# Designing a minibinder against a phosphomevalonate dehydratase small subunit-like protein

The target is phosphomevalonate dehydratase small subunit-like domain-containing protein.

Target sequence: MKMKGRIVNGGNASGQAVVLDVPFSFIGDFDPNSGKITIPNHSMFGQSIAGRILVCPTGKGGTIAPFIAYEAMKKGNAPAAILCREADPILCESALAIDIPMLDSFDEDLYGMIENGQSVSIENDDVSVNE

Starting minibinder sequence: ETLFDFELAVLLEIGFDIFLIKFRRRRRNEGRNSSDDSEDEKFLAKVRRKRDDFVARLMPGDDEFFDSQ

This is the structural model for those sequences.
């Protein structure tokens, strides 16, 4: 299955999807020392996003989030890419600061196409979801 | 409602300025082997260029704002 998104930051990546149904921030929702989701009472709590494809509706948070993303990258704990329904400024800055692919505003329903754990491949604005 | 492209572009410009200031301060505070200010500046230039490329795609009519030279 394939879809196209708007390029926030271009590039190629592949990995398993980690799918969130709430806004994401590298500050407060993520531990850079482990690469794990820290959202309380969430089904993905404790799930590592290191080297995986983060899927979220949008971002949130304050200006420290890009530094947390940068710290995670230096430790090898950053996600490989970010796919979202609609970008926010802070998540954009985080992705740009660690230079990972980020797309939003897809031509298909992102959540209808991608389930947690599926293999996802990104080539610039093209996203492919594997069986 | 969705975030308008103009508002996103403005917030990205402000956010990068804040990131730049805080990044440089953090790097100086790590500072004993602040071994290559040139490498840090190349990194920051890359981040700025990637931000500017995205902002340009958000606001293709931005020429009206800058006033034609």
């Amino acid at each position: 299955m394939k879809m196209k998104g708007r390029i926030v930051n271009g590039g190629n990546a592949s990995g398993q999807a980690v799918v969130l149904d709430v806004p994401f921030s590298f500050i407060g929702d993520f531990d850079p020392n482990s690469g794990k989701i820290t959202i309380p009472n969430h089904s993905m709590f404790g799930q590592s996003i290191a080297g995986r494809i983060l899927v979220c509706p949008t971002g949130k948070g304050g200006t420290i989030a890009p530094f947390i993303a940068y710290e995670a990258m230096k430790k090898g704990n950053a996600p490989a890419a970010i796919l979202c329904r609609e970008a926010d400024p802070i998540l954009c800055e985080s992705a740009l600061a660690i230079d990972i692919p980020m797309l939003d505003s897809f031509d298909e329903d992102l959540y209808g196409m991608i389930e947690n754990g599926q293999s996802v491949s990104i080539e610039n604005d093209d996203v492919s979801v594997n069986e | 409602e969705t975030l308008f492209d103009f508002e996103l572009a403005v917030l990205l410009e402000i956010g990068f300025d804040i990131f730049l200031i805080k990044f440089r301060r953090r790097r100086r505070n790590e500072g004993r082997n602040s071994s290559d200010d040139s490498e840090d500046e190349k990194f920051l230039a890359k981040v700025r260029r990637k931000r500017d490329d995205f902002v340009a795609r958000l606001m293709p009519g931005d020429d009206e704002f800058f006033d034609s030279q």

All structures and all changes in binding described here are computed predictions, and none has been confirmed by measurement.

## F43Y

What F43Y produces is tighter predicted binding to the target. In the starting design, F43 on the binder's second helix rests against target Y70 and A97. Tyrosine keeps both contacts and adds a hydrogen bond to the backbone of A97.

Tyrosine is phenylalanine with a hydroxyl at the tip of the ring, so it can preserve aromatic packing while reaching a polar partner. The new bond is the likely source of the gain. Some contacts disappear elsewhere: binder L3 leaves target P89, and binder F16 and K22 lose their hydrogen bonds to target E93 and T63, respectively. The balance is still favorable, and this variant becomes the running best.

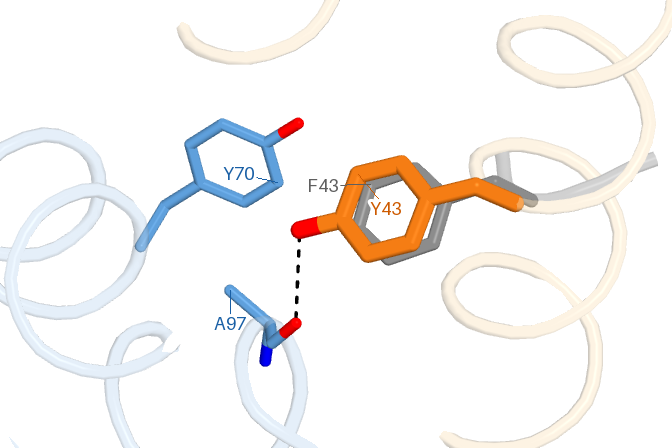
F43Y beside target Y70 and A97, with the old side chain in gray, the new one in orange and the target's residues in blue. Throughout, dashed lines are the polar contacts of just the one model drawn; the text follows the consensus of the predictions, so the two can differ.

## E30R

Introduced into the binder, E30R lowers the predicted affinity. Position 30 lies on the first helix, and neither glutamate nor arginine holds a lasting contact with the target there. Elsewhere, binder K22 gains packing against target F67.

These contacts do not explain the loss. One possibility is that reversing the charge disturbs the binder itself, since the stretch just before position 30 is already rich in arginine. E30 stays.

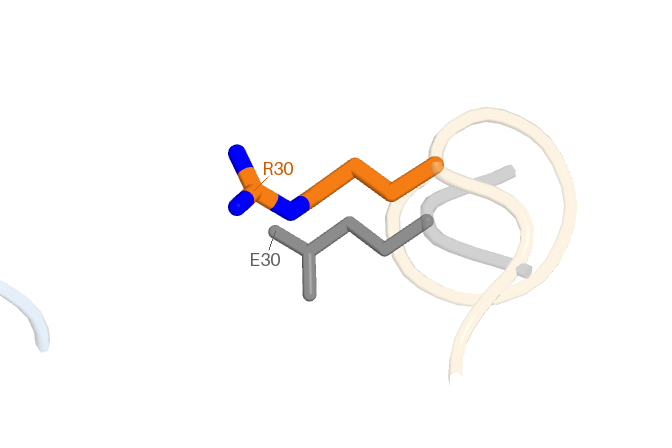
E30R on the binder, with no target residue near enough to be drawn.

## R26I

The binder bearing R26I is predicted to engage the target about as tightly as the running best does. R26, on the first helix, lies against target F67 and forms a salt bridge with target E71. Isoleucine preserves the contact with F67 but has no charge to offer E71.

The salt bridge therefore seems to add little, or else the nonpolar side chain makes up for it. Ion pairs near solvent are often worth less than they look, because both partners are also well satisfied by water. The substitution is not carried forward.

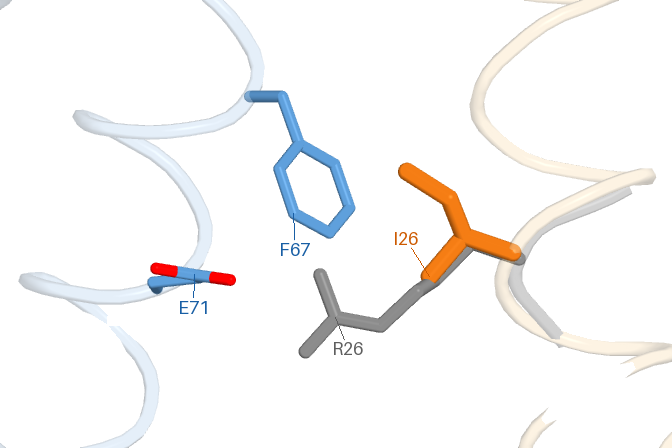
R26I with target F67 and E71.

## I18S

Set against the running best, the I18S variant roughly matches it in predicted binding. I18, on the first helix, packs against target T63, whereas the smaller, polar serine only grazes that residue.

Giving up most of this contact has little effect, which suggests that it contributes little to the interface. A residue can touch the target without being essential. With no gain from serine, the running best retains I18.

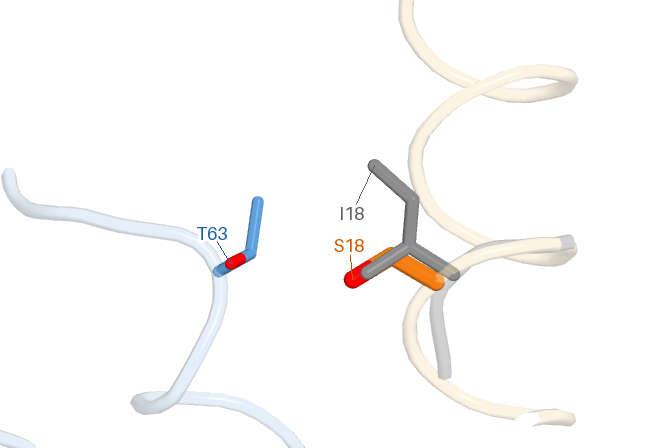
I18S with target T63.

## F54Y

F54Y produces much weaker predicted binding. F54, on the binder's second helix, sits against the target strand formed by R6, I7 and V8. With tyrosine in its place, the binder cannot be positioned reliably on the target, so there are no new contacts to interpret.

A plausible inference is that this site accepts a bare ring but has no suitable room or partner for a hydroxyl. The same chemical change is favorable at binder position 43, so the value of a conservative substitution depends on its surroundings. F54 is kept.

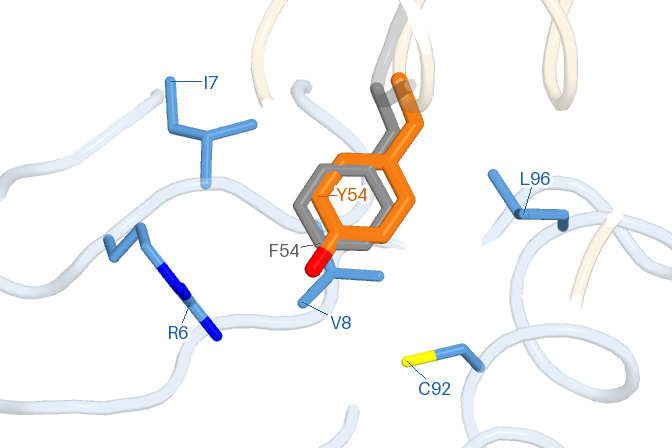
F54Y with target R6, I7, V8, C92 and L96.

## Y43L

Placed in the running best, Y43L gives a computed affinity that is severely compromised. Binder Y43 supplies both packing against target Y70 and A97 and the hydrogen bond to the A97 backbone. The leucine variant yields no dependable model of the complex.

Leucine is hydrophobic, but it is shorter and has neither a flat ring nor a hydroxyl. Taken with F43Y, this suggests that the site rewards an aromatic shape with a polar tip, although Y43L removes both features at once and cannot separate them. Y43 remains.

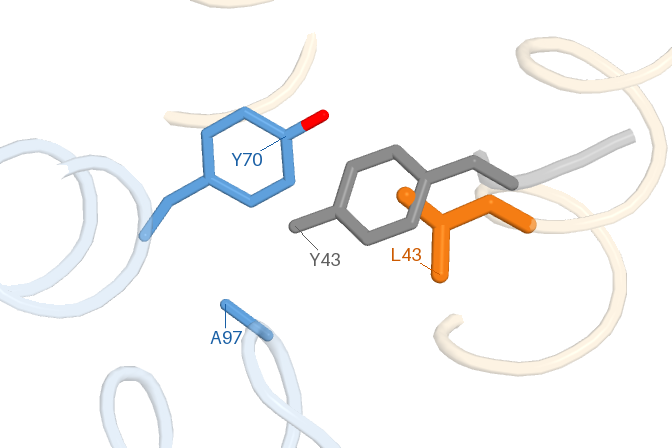
Y43L with target Y70 and A97.

## R51T

With R51T, the binder is expected to engage the target more tightly than the running best does. Position 51, on the second helix, contacts target L96 whether it holds arginine or threonine.

Since the partner is unchanged, the contacts alone do not account for the gain. Arginine is long, flexible and charged, and a leucine side chain offers nothing to its charge. Compact threonine may provide the packing at a smaller cost in lost motion and displaced water. R51T joins F43Y in the running best.

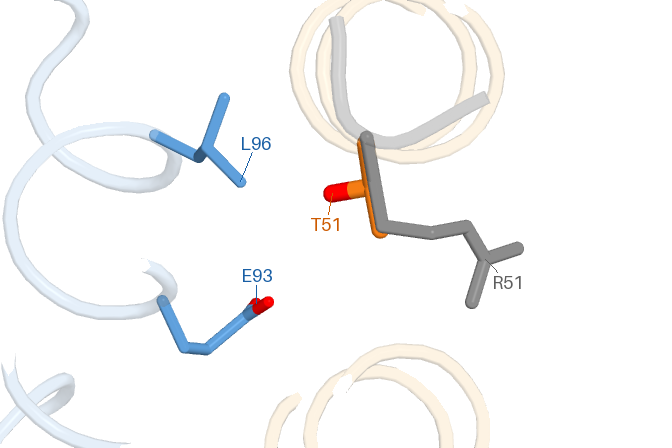
R51T with target E93 and L96.

## F19Y

Compared with the running best, the F19Y variant comes out ahead in predicted binding. F19, on the first helix, lies against a nonpolar patch made of target P66, F67 and A97. Tyrosine touches the same residues, and no new hydrogen bond to the target appears.

The ring evidently still suits the patch, but the reason for the improvement is not visible in the contacts. The hydroxyl may simply be comfortable at a partly solvated edge of the interface. The running best now carries F19Y, F43Y and R51T.

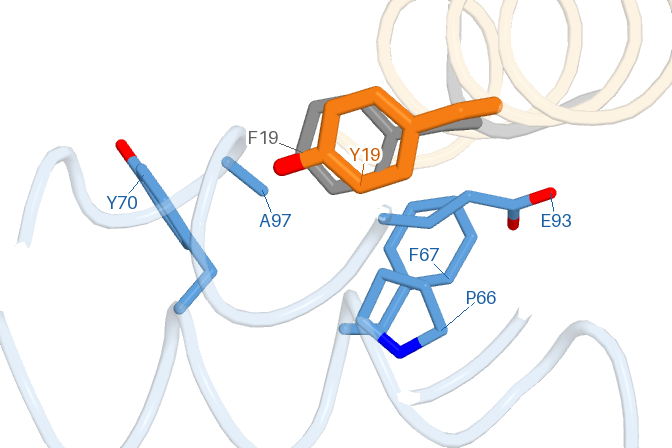
F19Y with target P66, F67, Y70, E93 and A97.

## L12V

What L12V produces is essentially unaltered binding in the prediction. L12, on the first helix, meets target P89, and the shorter valine does too. Meanwhile binder F54 trades its contact with target R6 for one with target C92.

Position 12 thus appears to tolerate a somewhat smaller aliphatic side chain, perhaps because nearby packing can adjust. The variant offers no advantage, so L12 stays in the running best.

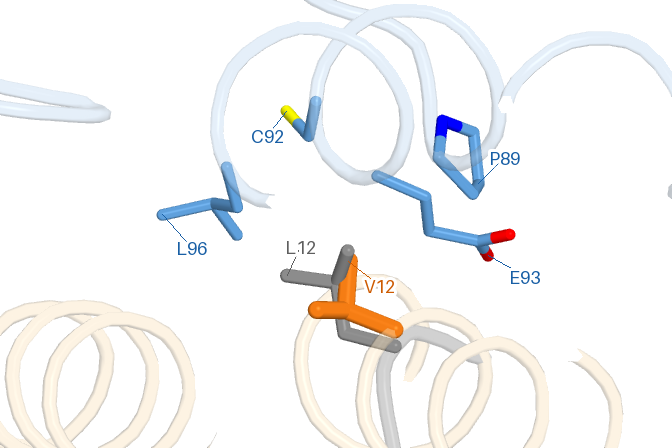
L12V with target P89, C92, E93 and L96.

## F54Y in the presence of Y19 and T51

Introduced into a binder that now contains Y19 and T51, F54Y sharply reduces the predicted affinity. This time the complex can be interpreted. Where F54 contacts target R6, I7 and V8, Y54 keeps I7 and V8, leaves R6 and reaches target C92.

That exchange is unlikely to be the whole explanation, because it also occurs in the L12V variant at no evident cost. The hydroxyl finds no hydrogen bond on the target, and burying an unpaired polar group is a more plausible penalty. This reading fits the large loss in both backgrounds. F54 is again retained.

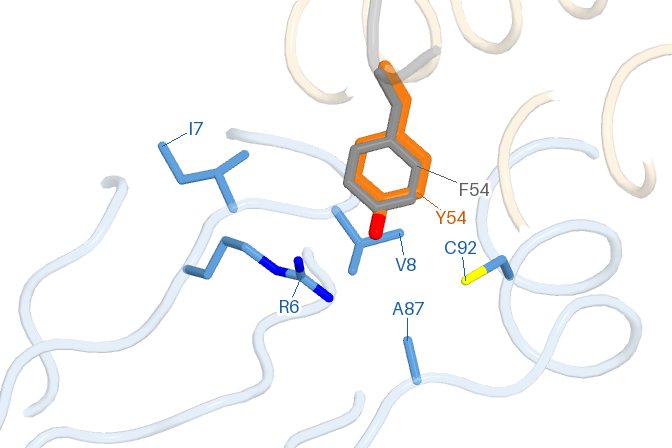
F54Y with target R6, I7, V8, A87 and C92.

## L12W

The binder bearing L12W is predicted to engage the target far less tightly than the running best does. Leucine at this position rests on target P89, while the tryptophan variant has no trustworthy bound arrangement.

Since the smaller valine is tolerated, excess bulk is the natural suspect. The large, rigid indole of tryptophan may not fit against the target helix that carries P89, and added hydrophobic surface helps only where there is room for it. The substitution is dropped.

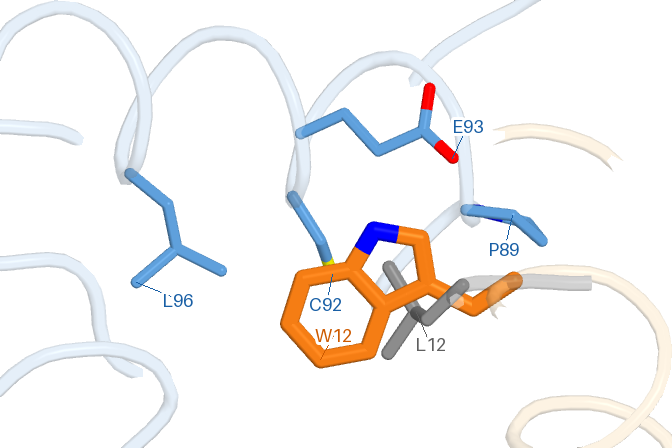
L12W with target P89, C92, E93 and L96.

## L58Q

Against the running best, the L58Q variant falls far behind in predicted binding. L58, on the second helix, makes only glancing contact with target R6, whereas glutamine forms a hydrogen bond to it. New packing also appears between binder F4 and target E86, and between binder L8 and L12 and target C92.

These added contacts do not explain the outcome, and they show that a busier interface need not be a better one. Leucine may support the binder's own hydrophobic packing in a way that polar glutamine cannot. L58 is kept.

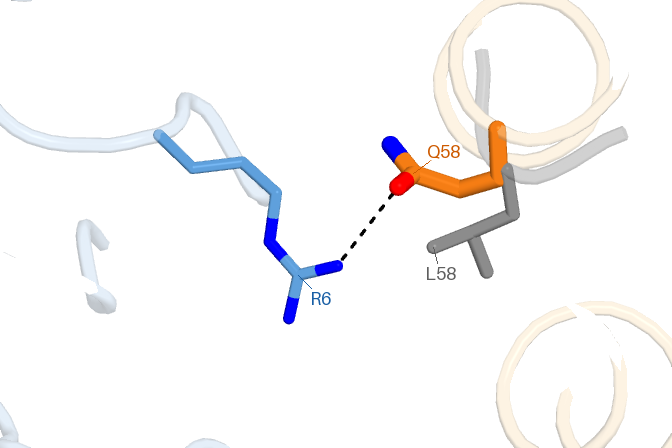
L58Q with target R6.

## L58V

The predicted result of L58V is much weaker binding. Like leucine, valine only brushes target R6. Elsewhere, binder L12 gains contact with target C92 and binder R57 with target I7, while binder K50 loses its packing against target D99 and binder F54 its packing against R6.

Being nonpolar is apparently not enough at position 58. Valine is shorter than leucine, branches closer to the backbone and is less favorable in a helix. The glutamine and valine variants together suggest that leucine's particular shape and hydrophobicity help hold the binder's contact residues in place. The running best is unchanged.

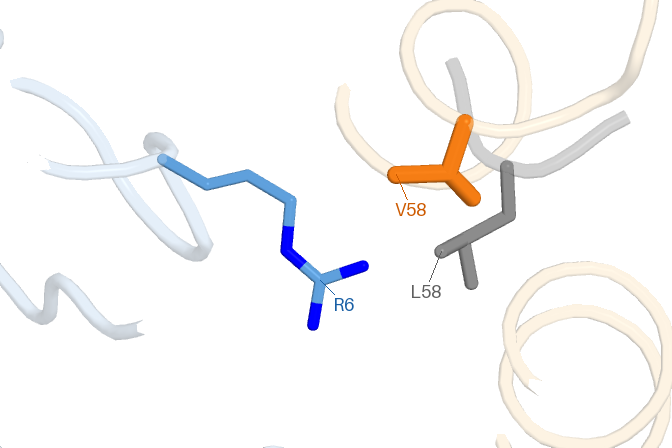
L58V with target R6.

## L12F

Built into the binder, L12F gives a modelled affinity that is greatly diminished. L12 packs against target P89, but with phenylalanine the placement of the binder is too uncertain for contacts to be assigned.

At this position, leucine and valine perform alike, and both aromatic replacements do badly. The simplest inference is a space that accommodates a modest aliphatic group but not a broad, rigid ring. L12 remains.

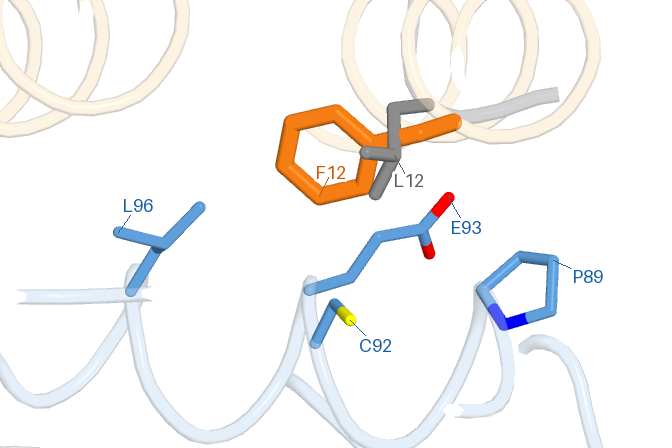
L12F with target P89, C92, E93 and L96.

## T51P

Carrying T51P, the binder is expected to hold the target far less tightly than the running best does. T51 contacts target L96 from within the second helix, and the proline variant gives no reliable bound structure.

Proline lacks the backbone amide hydrogen that a helix uses for hydrogen bonding, and its ring tends to kink the chain. Arginine and threonine both allow a continuous helix here. Proline probably distorts it, which could displace neighboring binder residues K50 and F54 as well. T51 is retained.

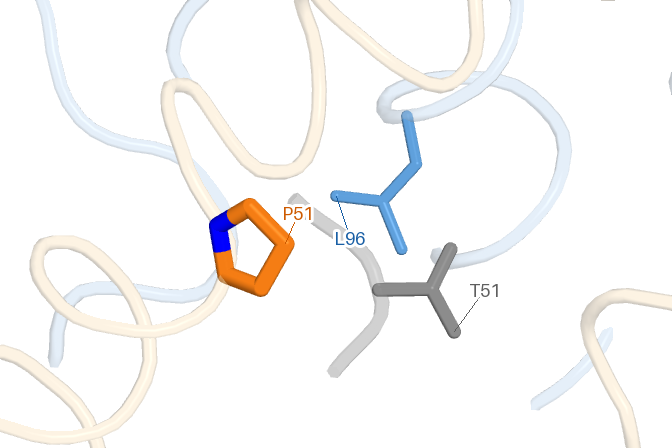
T51P, with the variant laid onto the earlier design's pose, beside target L96.

## L8V

In predicted binding, the L8V variant underperforms the running best by a wide margin. L8, on the first helix, lies against target P89, and valine keeps that contact. Elsewhere, binder L12 gains packing against target E93, and the salt bridge between binder D5 and target R6 is lost.

The shorter, branched side chain may shift or loosen this end of the helix and draw D5 away from its partner, though the salt bridge cannot be singled out as the cause. The same substitution is tolerated at position 12, so residues that share a target partner can have different needs. L8 stays.

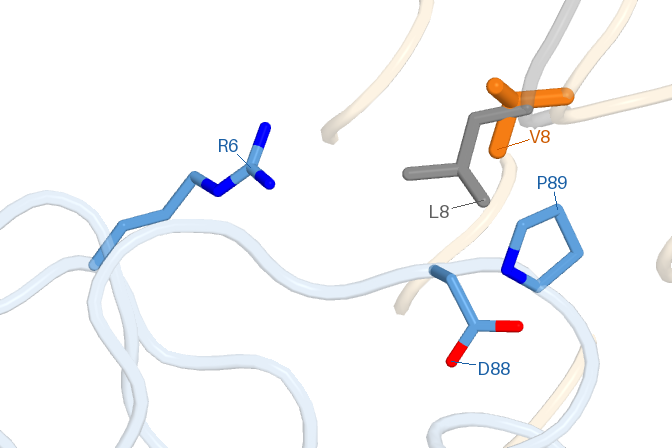
L8V with target R6, D88 and P89.

## K50E

What K50E produces is a large drop in predicted binding. K50, on the second helix, lies along target D99 and forms a salt bridge with it. No convincing complex emerges for the glutamate variant.

The substitution puts a negative charge where a positive one faces the target's aspartate, so attraction probably turns into repulsion. A reversal is harsher than a neutral replacement, and it does not reveal how much the salt bridge alone is worth. K50 is kept.

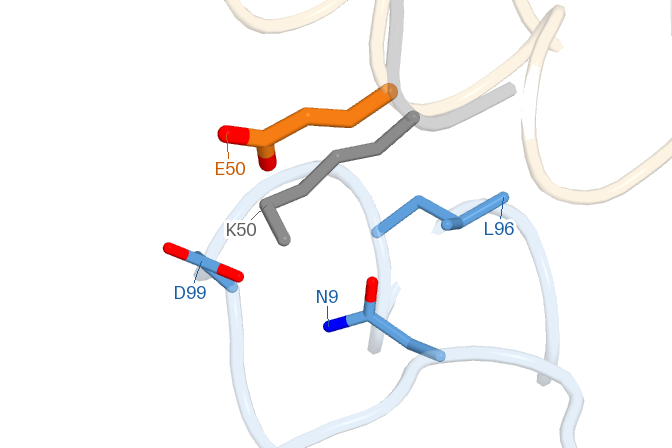
K50E, with the variant laid onto the earlier design's pose, beside target N9, L96 and D99.

## The overall best design

The best design combines F19Y, F43Y and R51T. It is predicted to bind far better than the starting design, and its interface is modelled with confidence.

Final sequence: ETLFDFELAVLLEIGFDIYLIKFRRRRRNEGRNSSDDSEDEKYLAKVRRKTDDFVARLMPGDDEFFDSQ

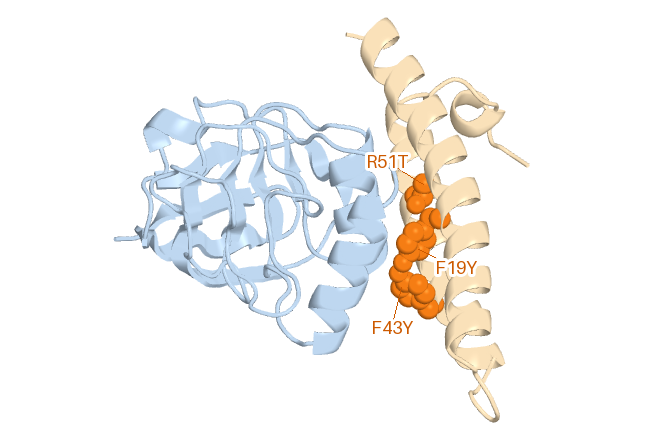
The whole final complex, with the target in pale blue, the binder in pale orange and the side chains that differ from the start as orange spheres.

## What this target wants from a binder

The predictions favor aromatic residues matched to their surroundings. Tyrosine is preferred at binder position 43, where it packs against target Y70 and A97 and bonds to the A97 backbone, and at position 19, against target P66, F67 and A97. Binder position 54, on the target strand from R6 to V8, strongly favors phenylalanine over tyrosine. Nearby, binder R57 hydrogen bonds to that strand's backbone, although no variant tests its importance.

Aliphatic positions are sensitive to size and shape. Around target P89, the predictions favor leucine at binder position 8 and leucine or valine at 12. Threonine is preferred to arginine at 51, facing target L96, and leucine is favored at 58 despite its scant contact with the target. Binder positions 18 and 26 appear more forgiving.

For charge, the predictions favor a positive side chain at binder position 50, opposite target D99. The best design also pairs binder K46 with D99 and binder D5 with target R6, though neither is substituted directly. The changes to avoid, on these predictions, are valine at binder position 8, aromatic rings at 12, arginine at 30, leucine at 43, a negative charge at 50, proline at 51, a ring hydroxyl at 54, and glutamine or valine at 58.